User: What is the target, and where is its site?

Model: It is a plasmid stabilization system protein from Adhaeretor mobilis, possibly a single domain of it. The site consists mainly of a helical face and a neighbouring strand.

User: The binder is an antibody Fv, and these are the sequences.

Target: MNWYLARDDEVSKRFAYAVDDAMNRILDNPDRFPLVCGNFRGCRITKFPYQIIYRFGKDFLRIQAVAHLSRRLGYWKKRR

Starting design: VH: EVQLQQSGPELVKPGASVKVSCKASGYSLTDSVLYWVKQNHGESLEWIAYIDAARRILFYNQKFQGKATVTLDKSSSTAFMHLNSLTSEDSAVYYCARTDKAFDFWGQGTLVTVSA VL: QAVVTQESALTTSPGETVTLTCRSSTGAVTSPLEVNWVQEKPDHLFSGLIGVKNKRIPGVPARFSGSLTGDKAVLTITGAQTEDEAIYFCALEFPLGAVFGGGTKLTVL

Computed backbone of the complex, before any changes:
């Protein structure tokens, strides 16, 4: 993914739109996406090998990370 | 007139915590995005976190995960940033800044000094 | 993580036109990346100048203008004034946060 953001302006635009779309889909239904580690859920970013790792608290959607699908989270609970 | 008024300077020992406040006036905190920014030694700026209250999104720079906790009190129109387990590397000036199609208004900064 | 590079210092004279530049290590400084220009005057006094699509923030003097040229963002001060002596930061805002340049110290003699 670093190459998408670093080198190709058109791919960077598509990634930015895809991230924003994923955030909106999470906000529409925060419980829709599967748990990936503890109480954190993962929403895949459409057409990119990344997911938004998040949890929804009382008042706010907290974005924990944008992680490559093949990687474990930094505190490294199991993920699938 | 839009203003962001921050709490005063803090001098604390290593391992302590501080809570910086940012009181907004002249607009509603729910109308824009509020960033917290660190001005490092050597004058560089680094974003810490932002709150988009309208979309109910709270997002942290990964570098500050576990260091900073940001909250919002709508009734007092005040945002807060709590910094824990302070070390000398946390000594800096900290700002809140509004974004509404631009980083248009900034708080006056809060100097945090961590000294043994 | 992207690195944003600016000139460290520039010197100009009242009435002169000066340009400040802002480049990303990723090579692209274009839409939809949200380019901002911010002014820091003495004693940590920050205020915005230019925002999205190079729009001047209301109240900012017309001598300040922003543009995108190739792989960089440019802030132009047409007819610099002594009160324009300040540090100027560019910031790239994107969905996953913001990256600030190192700042350009502008001296007006």
């Amino acid at each position: 993914m670093n190459w998408y953001l670093a080198r190709d302006d058109e791919v960077s635009k598509r990634f930015a739109y895809a991230v924003d779309d994923a955030m909106n889909r999470i906000l529409d239904n925060p419980d829709r996406f599967p748990l990936v580690c503890g109480n954190f859920r993962g929403c895949r970013i459409t057409k990119f090998p990344y997911q938004i790792i998040y949890r929804f608290g009382k008042d706010f959607l907290r974005i924990q990370a944008v992680a490559h699908l093949s990687r474990r989270l930094g505190y490294w609970k199991k993920r699938r | 007139e839009v203003q962001l008024q921050q709490s005063g300077p803090e001098l604390v020992k290593p391992g302590a915590s501080v809570k910086v406040s940012c009181k907004a006036s002249g607009y509603s905190l729910t109308d824009s995005v509020l960033y917290w920014v660190k001005q490092n030694h050597g004058e560089s700026l680094e974003w810490i976190a932002y709150i988009d209250a309208a979309r109910r999104i709270l997002f942290y720079n990964q570098k500050f995960q576990g260091k900073a906790t940001v909250t919002l009190d709508k009734s007092s129109s005040t945002a807060f940033m709590h910094l824990n387990s302070l070390t000398s590397e946390d000594s800096a000036v900290y700002y809140c800044a509004r974004t509404d199609k631009a980083f248009d208004f900034w708080g006056q900064g809060t100097l945090v000094t961590v000294s043994a | 993580q992207a690195v944003v590079t600016q000139e460290s210092a520039l010197t100009t004279s009242p009435g002169e036109t000066v340009t400040l530049t802002c480049r990303s290590s990723t090579g692209a400084v274009t839409s939809p990346l949200e380019v901002n220009w911010v002014q820091e005057k003495p004693d940590h006094l920050f205020s915005g100048l230019i925002g999205v699509k190079n729009k001047r923030i209301p109240g900012v003097p017309a001598r300040f203008s922003g543009s995108l040229t190739g792989d960089k963002a440019v802030l132009t001060i047409t007819g610099a004034q002594t009160e324009d002596e300040a540090i100027y930061f560019c910031a790239l805002e994107f969905p996953l946060g913001a990256v600030f340049g190192g700042g350009t110290k502008l001296t007006v003699l």

How do they meet?

Model: All structures and binding outcomes here are computed predictions, not measurements. H: and L: mark the binder's heavy and light chains, and target residues have no prefix. Numbering is sequential along each chain.

CDR-H2 forms backbone hydrogen bonds with the target strand at Leu61 and Ile63. On the helical face, CDR-L1 meets Ala6 and Asp9, while CDR-L3 meets Ala16 and Val19.

User: Does H:p.Ile57Phe with L:p.Leu96Trp make the association less stable?

Model: No, the predicted association becomes more stable, and this variant becomes the baseline. H:Phe57 keeps isoleucine's contacts with Met23 and Leu27 and adds Leu61 and Ile63. L:Trp96 keeps Val19 and gives up Val66, but reaches Met1, Leu5, Phe15 and Ala16. The larger rings probably cover these nonpolar surfaces better, though neither can be credited alone.

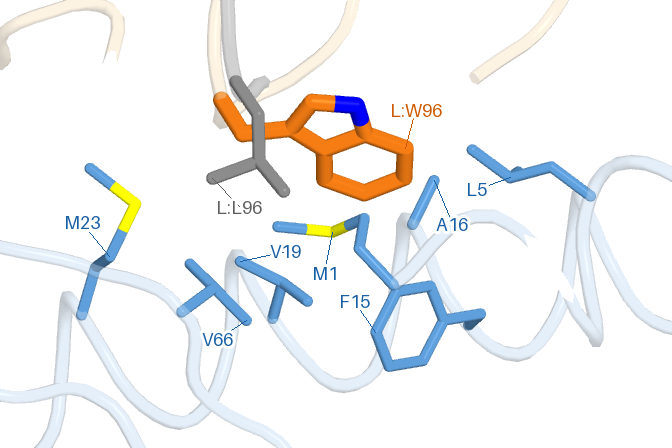
L:p.Leu96Trp is shown with the old side chain gray, the new one orange, and target residues including Leu5, Phe15 and Val19 blue. In every panel, a dashed line is a polar contact in that particular model; the text counts only contacts that most of the models share.

User: Is H:p.Phe57Met with L:p.Thr26Asp bad news for binding?

Model: It is neither good nor bad in the prediction, so the baseline stays. H:Met57 retains Met23 and Ile63 but loses Leu27 and Leu61. L:Asp26 trades threonine's packing against Leu5 for a glancing contact with Arg7. The binder shifts, and L:Trp96 leaves Met1 and Leu5. The contacts do not explain why these losses are tolerated.

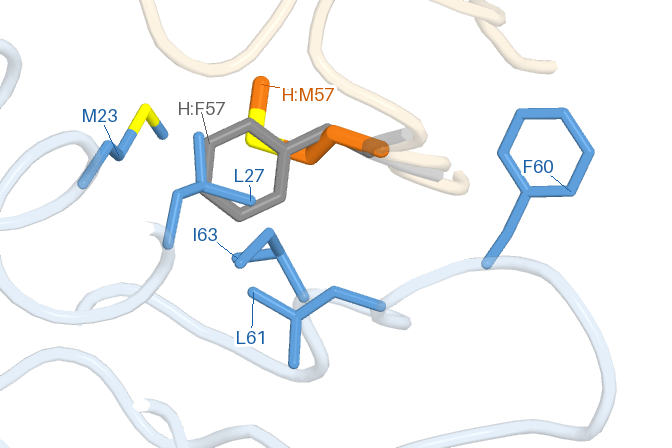
H:p.Phe57Met is shown with target Met23, Leu27, Leu61 and Ile63.

User: Say whether H:p.Arg55Lys with H:p.Phe59Pro hurts or helps binding.

Model: It hurts predicted binding greatly. In the baseline, H:Arg55 forms a salt bridge with Asp20, hydrogen-bonds to Asn24 and rests against Leu27, while H:Phe59 meets Met23, Ile63 and Val66. The variant cannot be placed reliably, so its contacts are unknown. Lysine may not reproduce arginine's hydrogen bonds, and proline may distort the strand pairing.

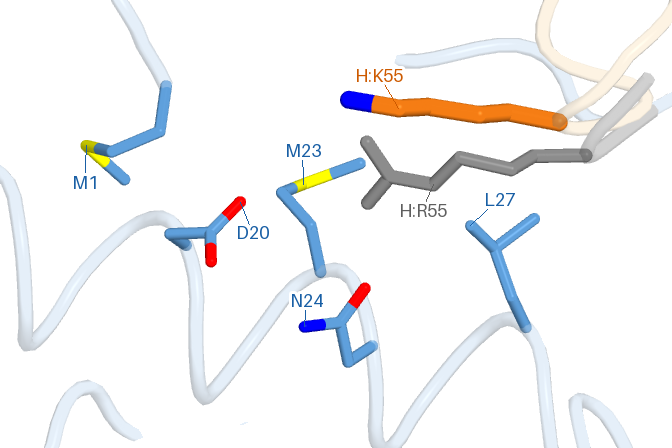
H:p.Arg55Lys is shown with target Asp20, Asn24 and Leu27.

User: Can you tell me whether L:p.Ser31Gly with L:p.Trp96Phe damages the interface?

Model: Yes, binding is expected to suffer. L:Ser31 only grazes Lys13 in the baseline, whereas L:Trp96 covers the patch around Leu5, Phe15 and Val19. No dependable arrangement emerges for the variant. The smaller ring may cover that patch poorly, but the edits are not separated.

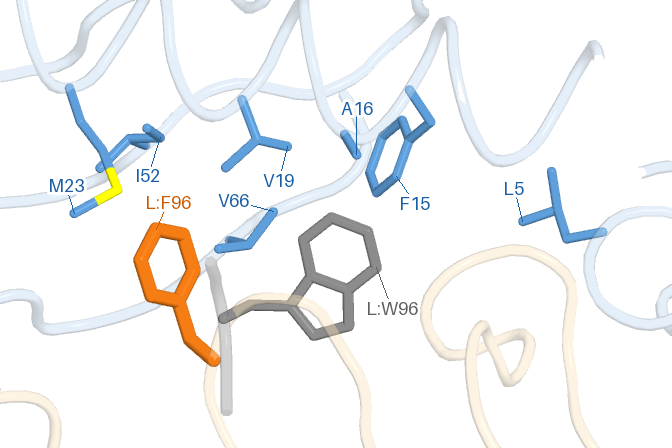
L:p.Trp96Phe is shown with target Leu5, Phe15, Ala16 and Val19.

User: Does H:p.Asp52Glu with L:p.Val29Leu make the association less stable?

Model: Yes, it is predicted to be far less stable. H:Asp52 merely brushes Phe60, L:Val29 has no consistent target contact, and the variant's placement is uncertain. Contacts do not explain the drop, although longer side chains might disturb the loops' own shapes.

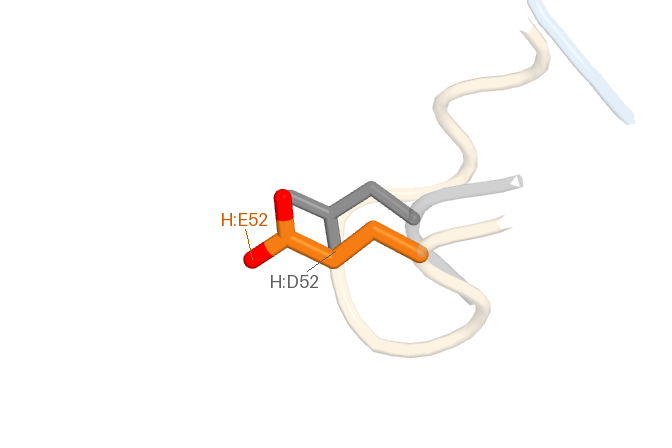
H:p.Asp52Glu is shown with no target residue near enough to draw.

User: Is H:p.Thr99Arg with L:p.Trp96Leu bad news for binding?

Model: Yes, it is bad news for modelled binding. H:99, in CDR-H3, makes no lasting target contact as either residue. L:Leu96 returns to Val19 and Val66, abandoning Met1, Leu5, Phe15 and Ala16. The binder moves: L:Ser31 gains a hydrogen bond to Asp9, L:Leu33 meets Ala16, and L:Thr26 leaves Leu5. The gains apparently fail to replace tryptophan's broad coverage.

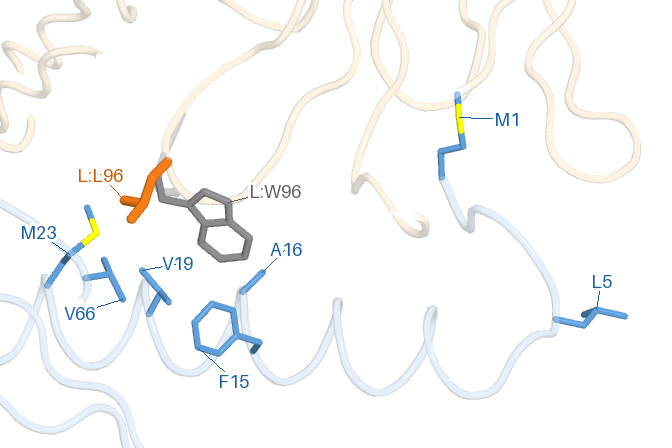
L:p.Trp96Leu is shown with target Leu5, Phe15, Val19 and Val66.

User: Say whether L:p.Thr26Met with L:p.Trp96Phe hurts or helps.

Model: It hurts computed binding severely. Both original residues lie against Leu5, with tryptophan also covering the surrounding patch, and the variant has no trustworthy placement. Each variant that removes L:Trp96 fares worse, which suggests the large ring matters, although another edit always accompanies its loss.

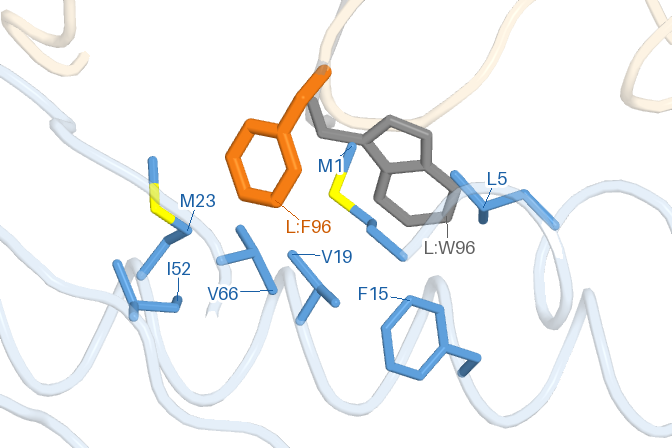
L:p.Trp96Phe is shown with target Met1, Leu5, Phe15 and Val19.

User: Does H:p.Asp52Tyr with H:p.Arg56Met damage the interface?

Model: Yes, binding is expected to suffer badly. In the baseline, H:Asp52 skims Phe60, while H:Arg56 leans on it and pairs its backbone with Leu61. The new contacts cannot be established. Methionine can make the same backbone bonds, so crowding by tyrosine or the loss of either charge seems a likelier cause.

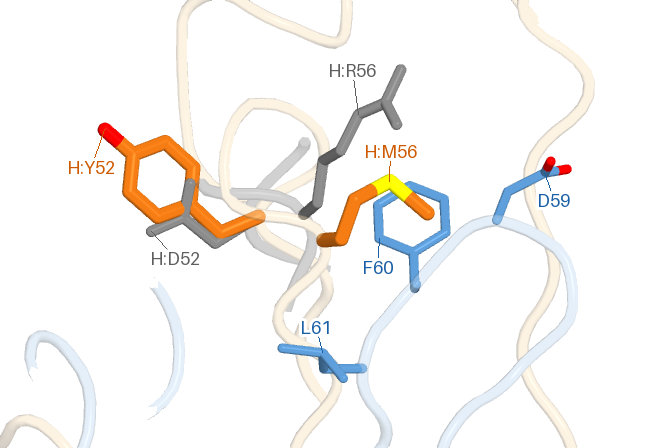
H:p.Arg56Met and H:p.Asp52Tyr are overlaid on the earlier design's pose, beside target Asp59, Phe60 and Leu61.

User: Does L:p.Ser31Gly with L:p.Pro32Ala make the association less stable?

Model: No, the modelled association becomes more stable, and both edits enter the baseline. Where serine only grazes Lys13, L:Gly31 also lightly touches Asp9, Ser12 and Ala16. L:Ala32 brushes Lys13, whereas proline has no steady contact. Nearby, L:Ala28 gains packing against Asp9 and L:Leu33 against Ala16 and Tyr17, although L:Trp96 loses Met1.

A more flexible CDR-L1 may settle closer to the helix. This also casts suspicion on L:Phe96 in the earlier variant containing L:Gly31.

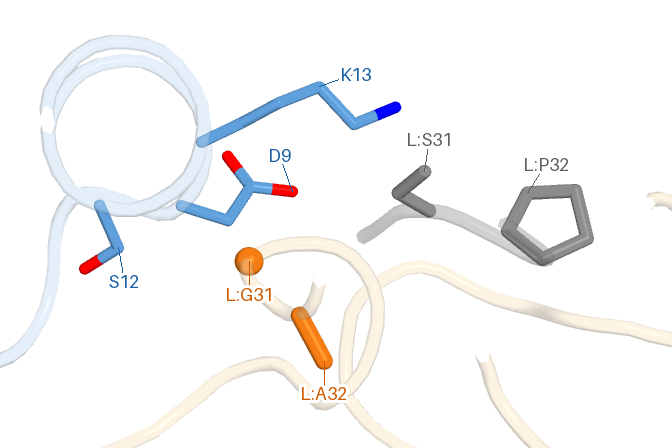
L:p.Ser31Gly and L:p.Pro32Ala are shown near target Asp9, Ser12 and Lys13, with the old binder overlaid on the new pose.

User: Is H:p.Leu58Pro with L:p.Pro95Leu bad news for binding?

Model: Yes, the prediction is very bad news. H:Leu58 rests on Phe60 and makes backbone hydrogen bonds with Leu61 and Ile63, while L:Pro95 fits against Ala16, Val19 and Asp20. The variant finds no reliable position. Proline lacks the backbone NH used in strand pairing, and removing proline from CDR-L3 may reshape that loop, so either edit could be responsible.

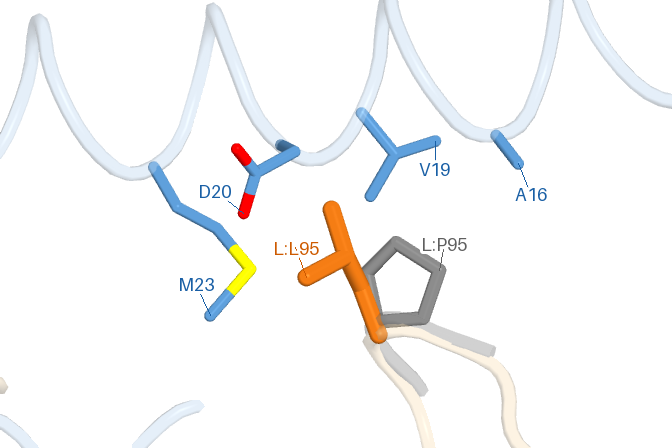
L:p.Pro95Leu is overlaid on the earlier design's pose, beside target Ala16, Val19, Asp20 and Met23.

User: Say whether H:p.Leu58Met with H:p.Phe59Trp hurts or helps.

Model: It helps predicted binding, and this variant becomes the baseline. H:Met58 preserves the backbone bonds and the Phe60 contact while adding Arg62. H:Trp59 meets Met23, Ile63 and Val66, where phenylalanine in the preceding baseline meets only Ile63. Together, the added packing seems to outweigh losing the salt bridge from H:Arg55 to Asp20 and the contacts of H:Phe57 with Ile63 and H:Gln62 with Arg79.

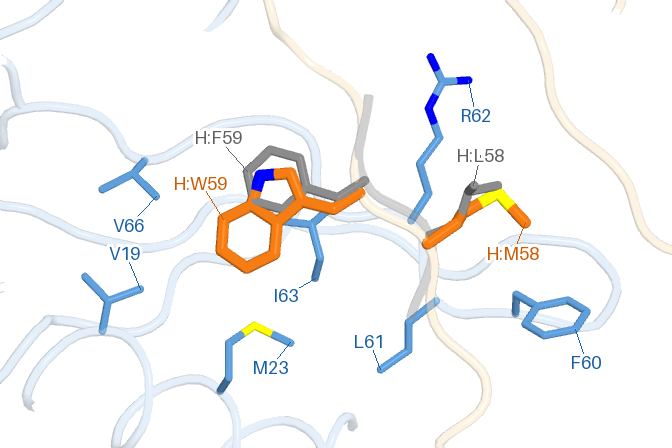
H:p.Leu58Met and H:p.Phe59Trp are shown with target Met23, Phe60, Arg62, Ile63 and Val66.

User: Can you tell me whether H:p.Phe57Lys with L:p.Phe94Leu damages the interface?

Model: Yes, computed binding suffers heavily. H:Phe57 sits among Met23, Leu27 and Leu61, while L:Phe94 hardly reaches Leu5. The variant's contacts are unresolved. Burying lysine's charge in a nonpolar patch is a plausible cause, though the light-chain edit may contribute.

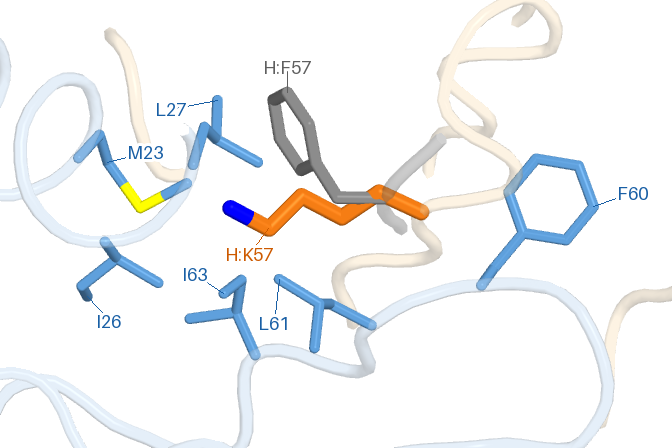
H:p.Phe57Lys is overlaid on the earlier design's pose, among target Met23, Leu27, Leu61 and Ile63.

User: Does H:p.Met58Phe with L:p.Leu33Arg make the association less stable?

Model: No, predicted stability is about the same, and the baseline stays. H:Phe58 keeps Phe60 and the backbone bonds but loses Arg62. L:Arg33 exchanges leucine's Ala16 contact for a salt bridge with Asp20, while H:Ile51 and H:Ala53 leave Phe60. The gain and losses may cancel.

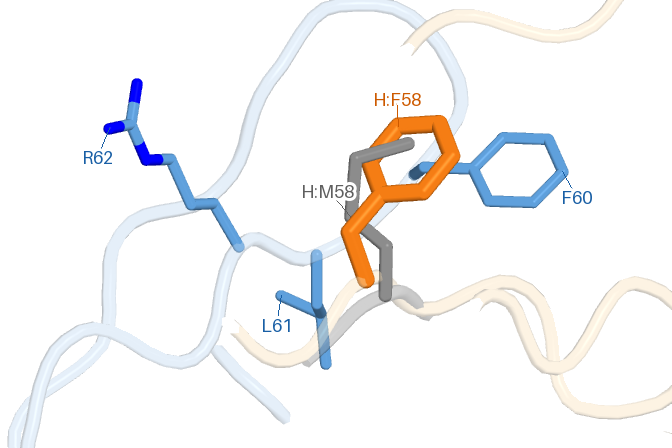
H:p.Met58Phe is shown with target Phe60, Leu61 and Arg62.

User: Is H:p.Arg56Lys with L:p.Thr26Leu bad news for binding?

Model: It is neither good nor bad for modelled binding, so neither edit is kept. H:Lys56 retains Phe60 and the backbone pairing with Leu61, but loses arginine's hydrogen bond to the Asp59 backbone. L:Thr26 hydrogen-bonds to the Leu5 backbone and lies against Leu5 and Ala6, whereas leucine only skims those residues and Ser12. The lost bonds appear dispensable.

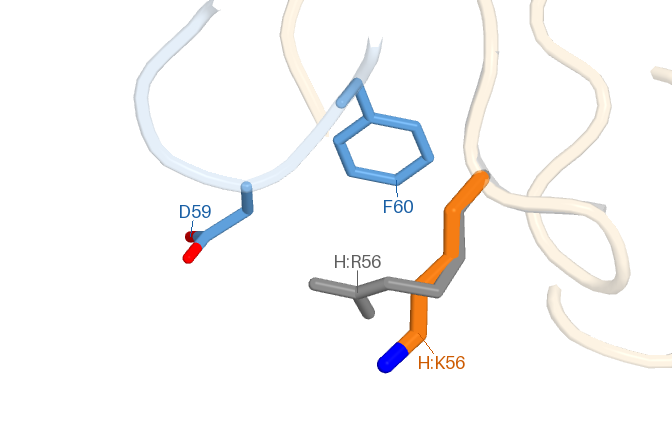
H:p.Arg56Lys is shown with target Asp59 and Phe60.

User: Say whether H:p.Phe57Leu with L:p.Pro95Trp hurts or helps.

Model: It hurts predicted binding greatly. H:Leu57 keeps Met23 and Leu61 and trades Leu27 for Ile63. L:Trp95 keeps Ala16 and Val19, leaves Asp20 and reaches Leu5 and Phe15. As the binder shifts, H:Arg55 regains its Asp20 salt bridge but loses Leu27, and L:Trp96 loses Phe15 and Ala16. The new tryptophan may displace its neighbour, though its effect is not isolated.

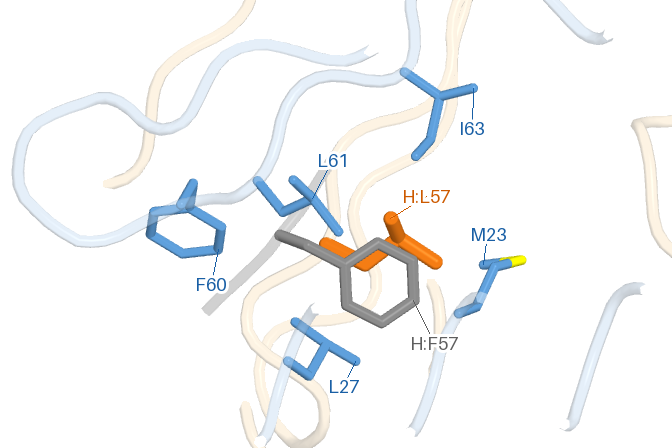
H:p.Phe57Leu is shown with target Met23, Leu27, Leu61 and Ile63.

User: Which design is best overall?

Model: It is the baseline carrying H:p.Ile57Phe, H:p.Leu58Met, H:p.Phe59Trp, L:p.Ser31Gly, L:p.Pro32Ala and L:p.Leu96Trp. Its predicted binding is far better than the starting design's, and its interface is modelled with confidence.

Final design: VH: EVQLQQSGPELVKPGASVKVSCKASGYSLTDSVLYWVKQNHGESLEWIAYIDAARRFMWYNQKFQGKATVTLDKSSSTAFMHLNSLTSEDSAVYYCARTDKAFDFWGQGTLVTVSA VL: QAVVTQESALTTSPGETVTLTCRSSTGAVTGALEVNWVQEKPDHLFSGLIGVKNKRIPGVPARFSGSLTGDKAVLTITGAQTEDEAIYFCALEFPWGAVFGGGTKLTVL

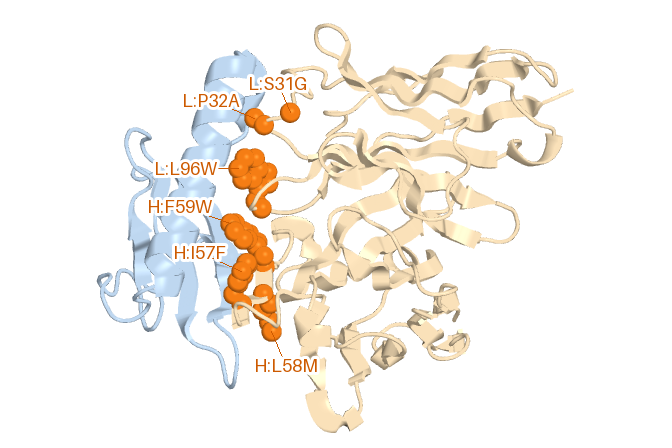
The whole final complex is shown with the target pale blue, the binder pale orange, and side chains that differ from the start as orange spheres.

User: What does this target want from a binder?

Model: The predictions favor backbone pairing flanked by broad nonpolar packing. H:56 and H:58 pair with the strand at Leu61 and Ile63 and allow some variety: arginine or lysine at H:56, and methionine or phenylalanine at H:58. H:57 suits phenylalanine, with methionine tolerated, and H:59 suits tryptophan against Met23, Ile63 and Val66.

On the helical face, they favor H:Arg55 by Asn24 and Leu27, a large L:Trp96 beside a compact L:Pro95, and small residues at L:31 and L:32.

Because the edits come in pairs, individual blame remains an inference. Still, the predictions argue against proline at H:58 or H:59, charge at H:57, larger residues at H:52, L:29 or L:95, and smaller ones at L:96.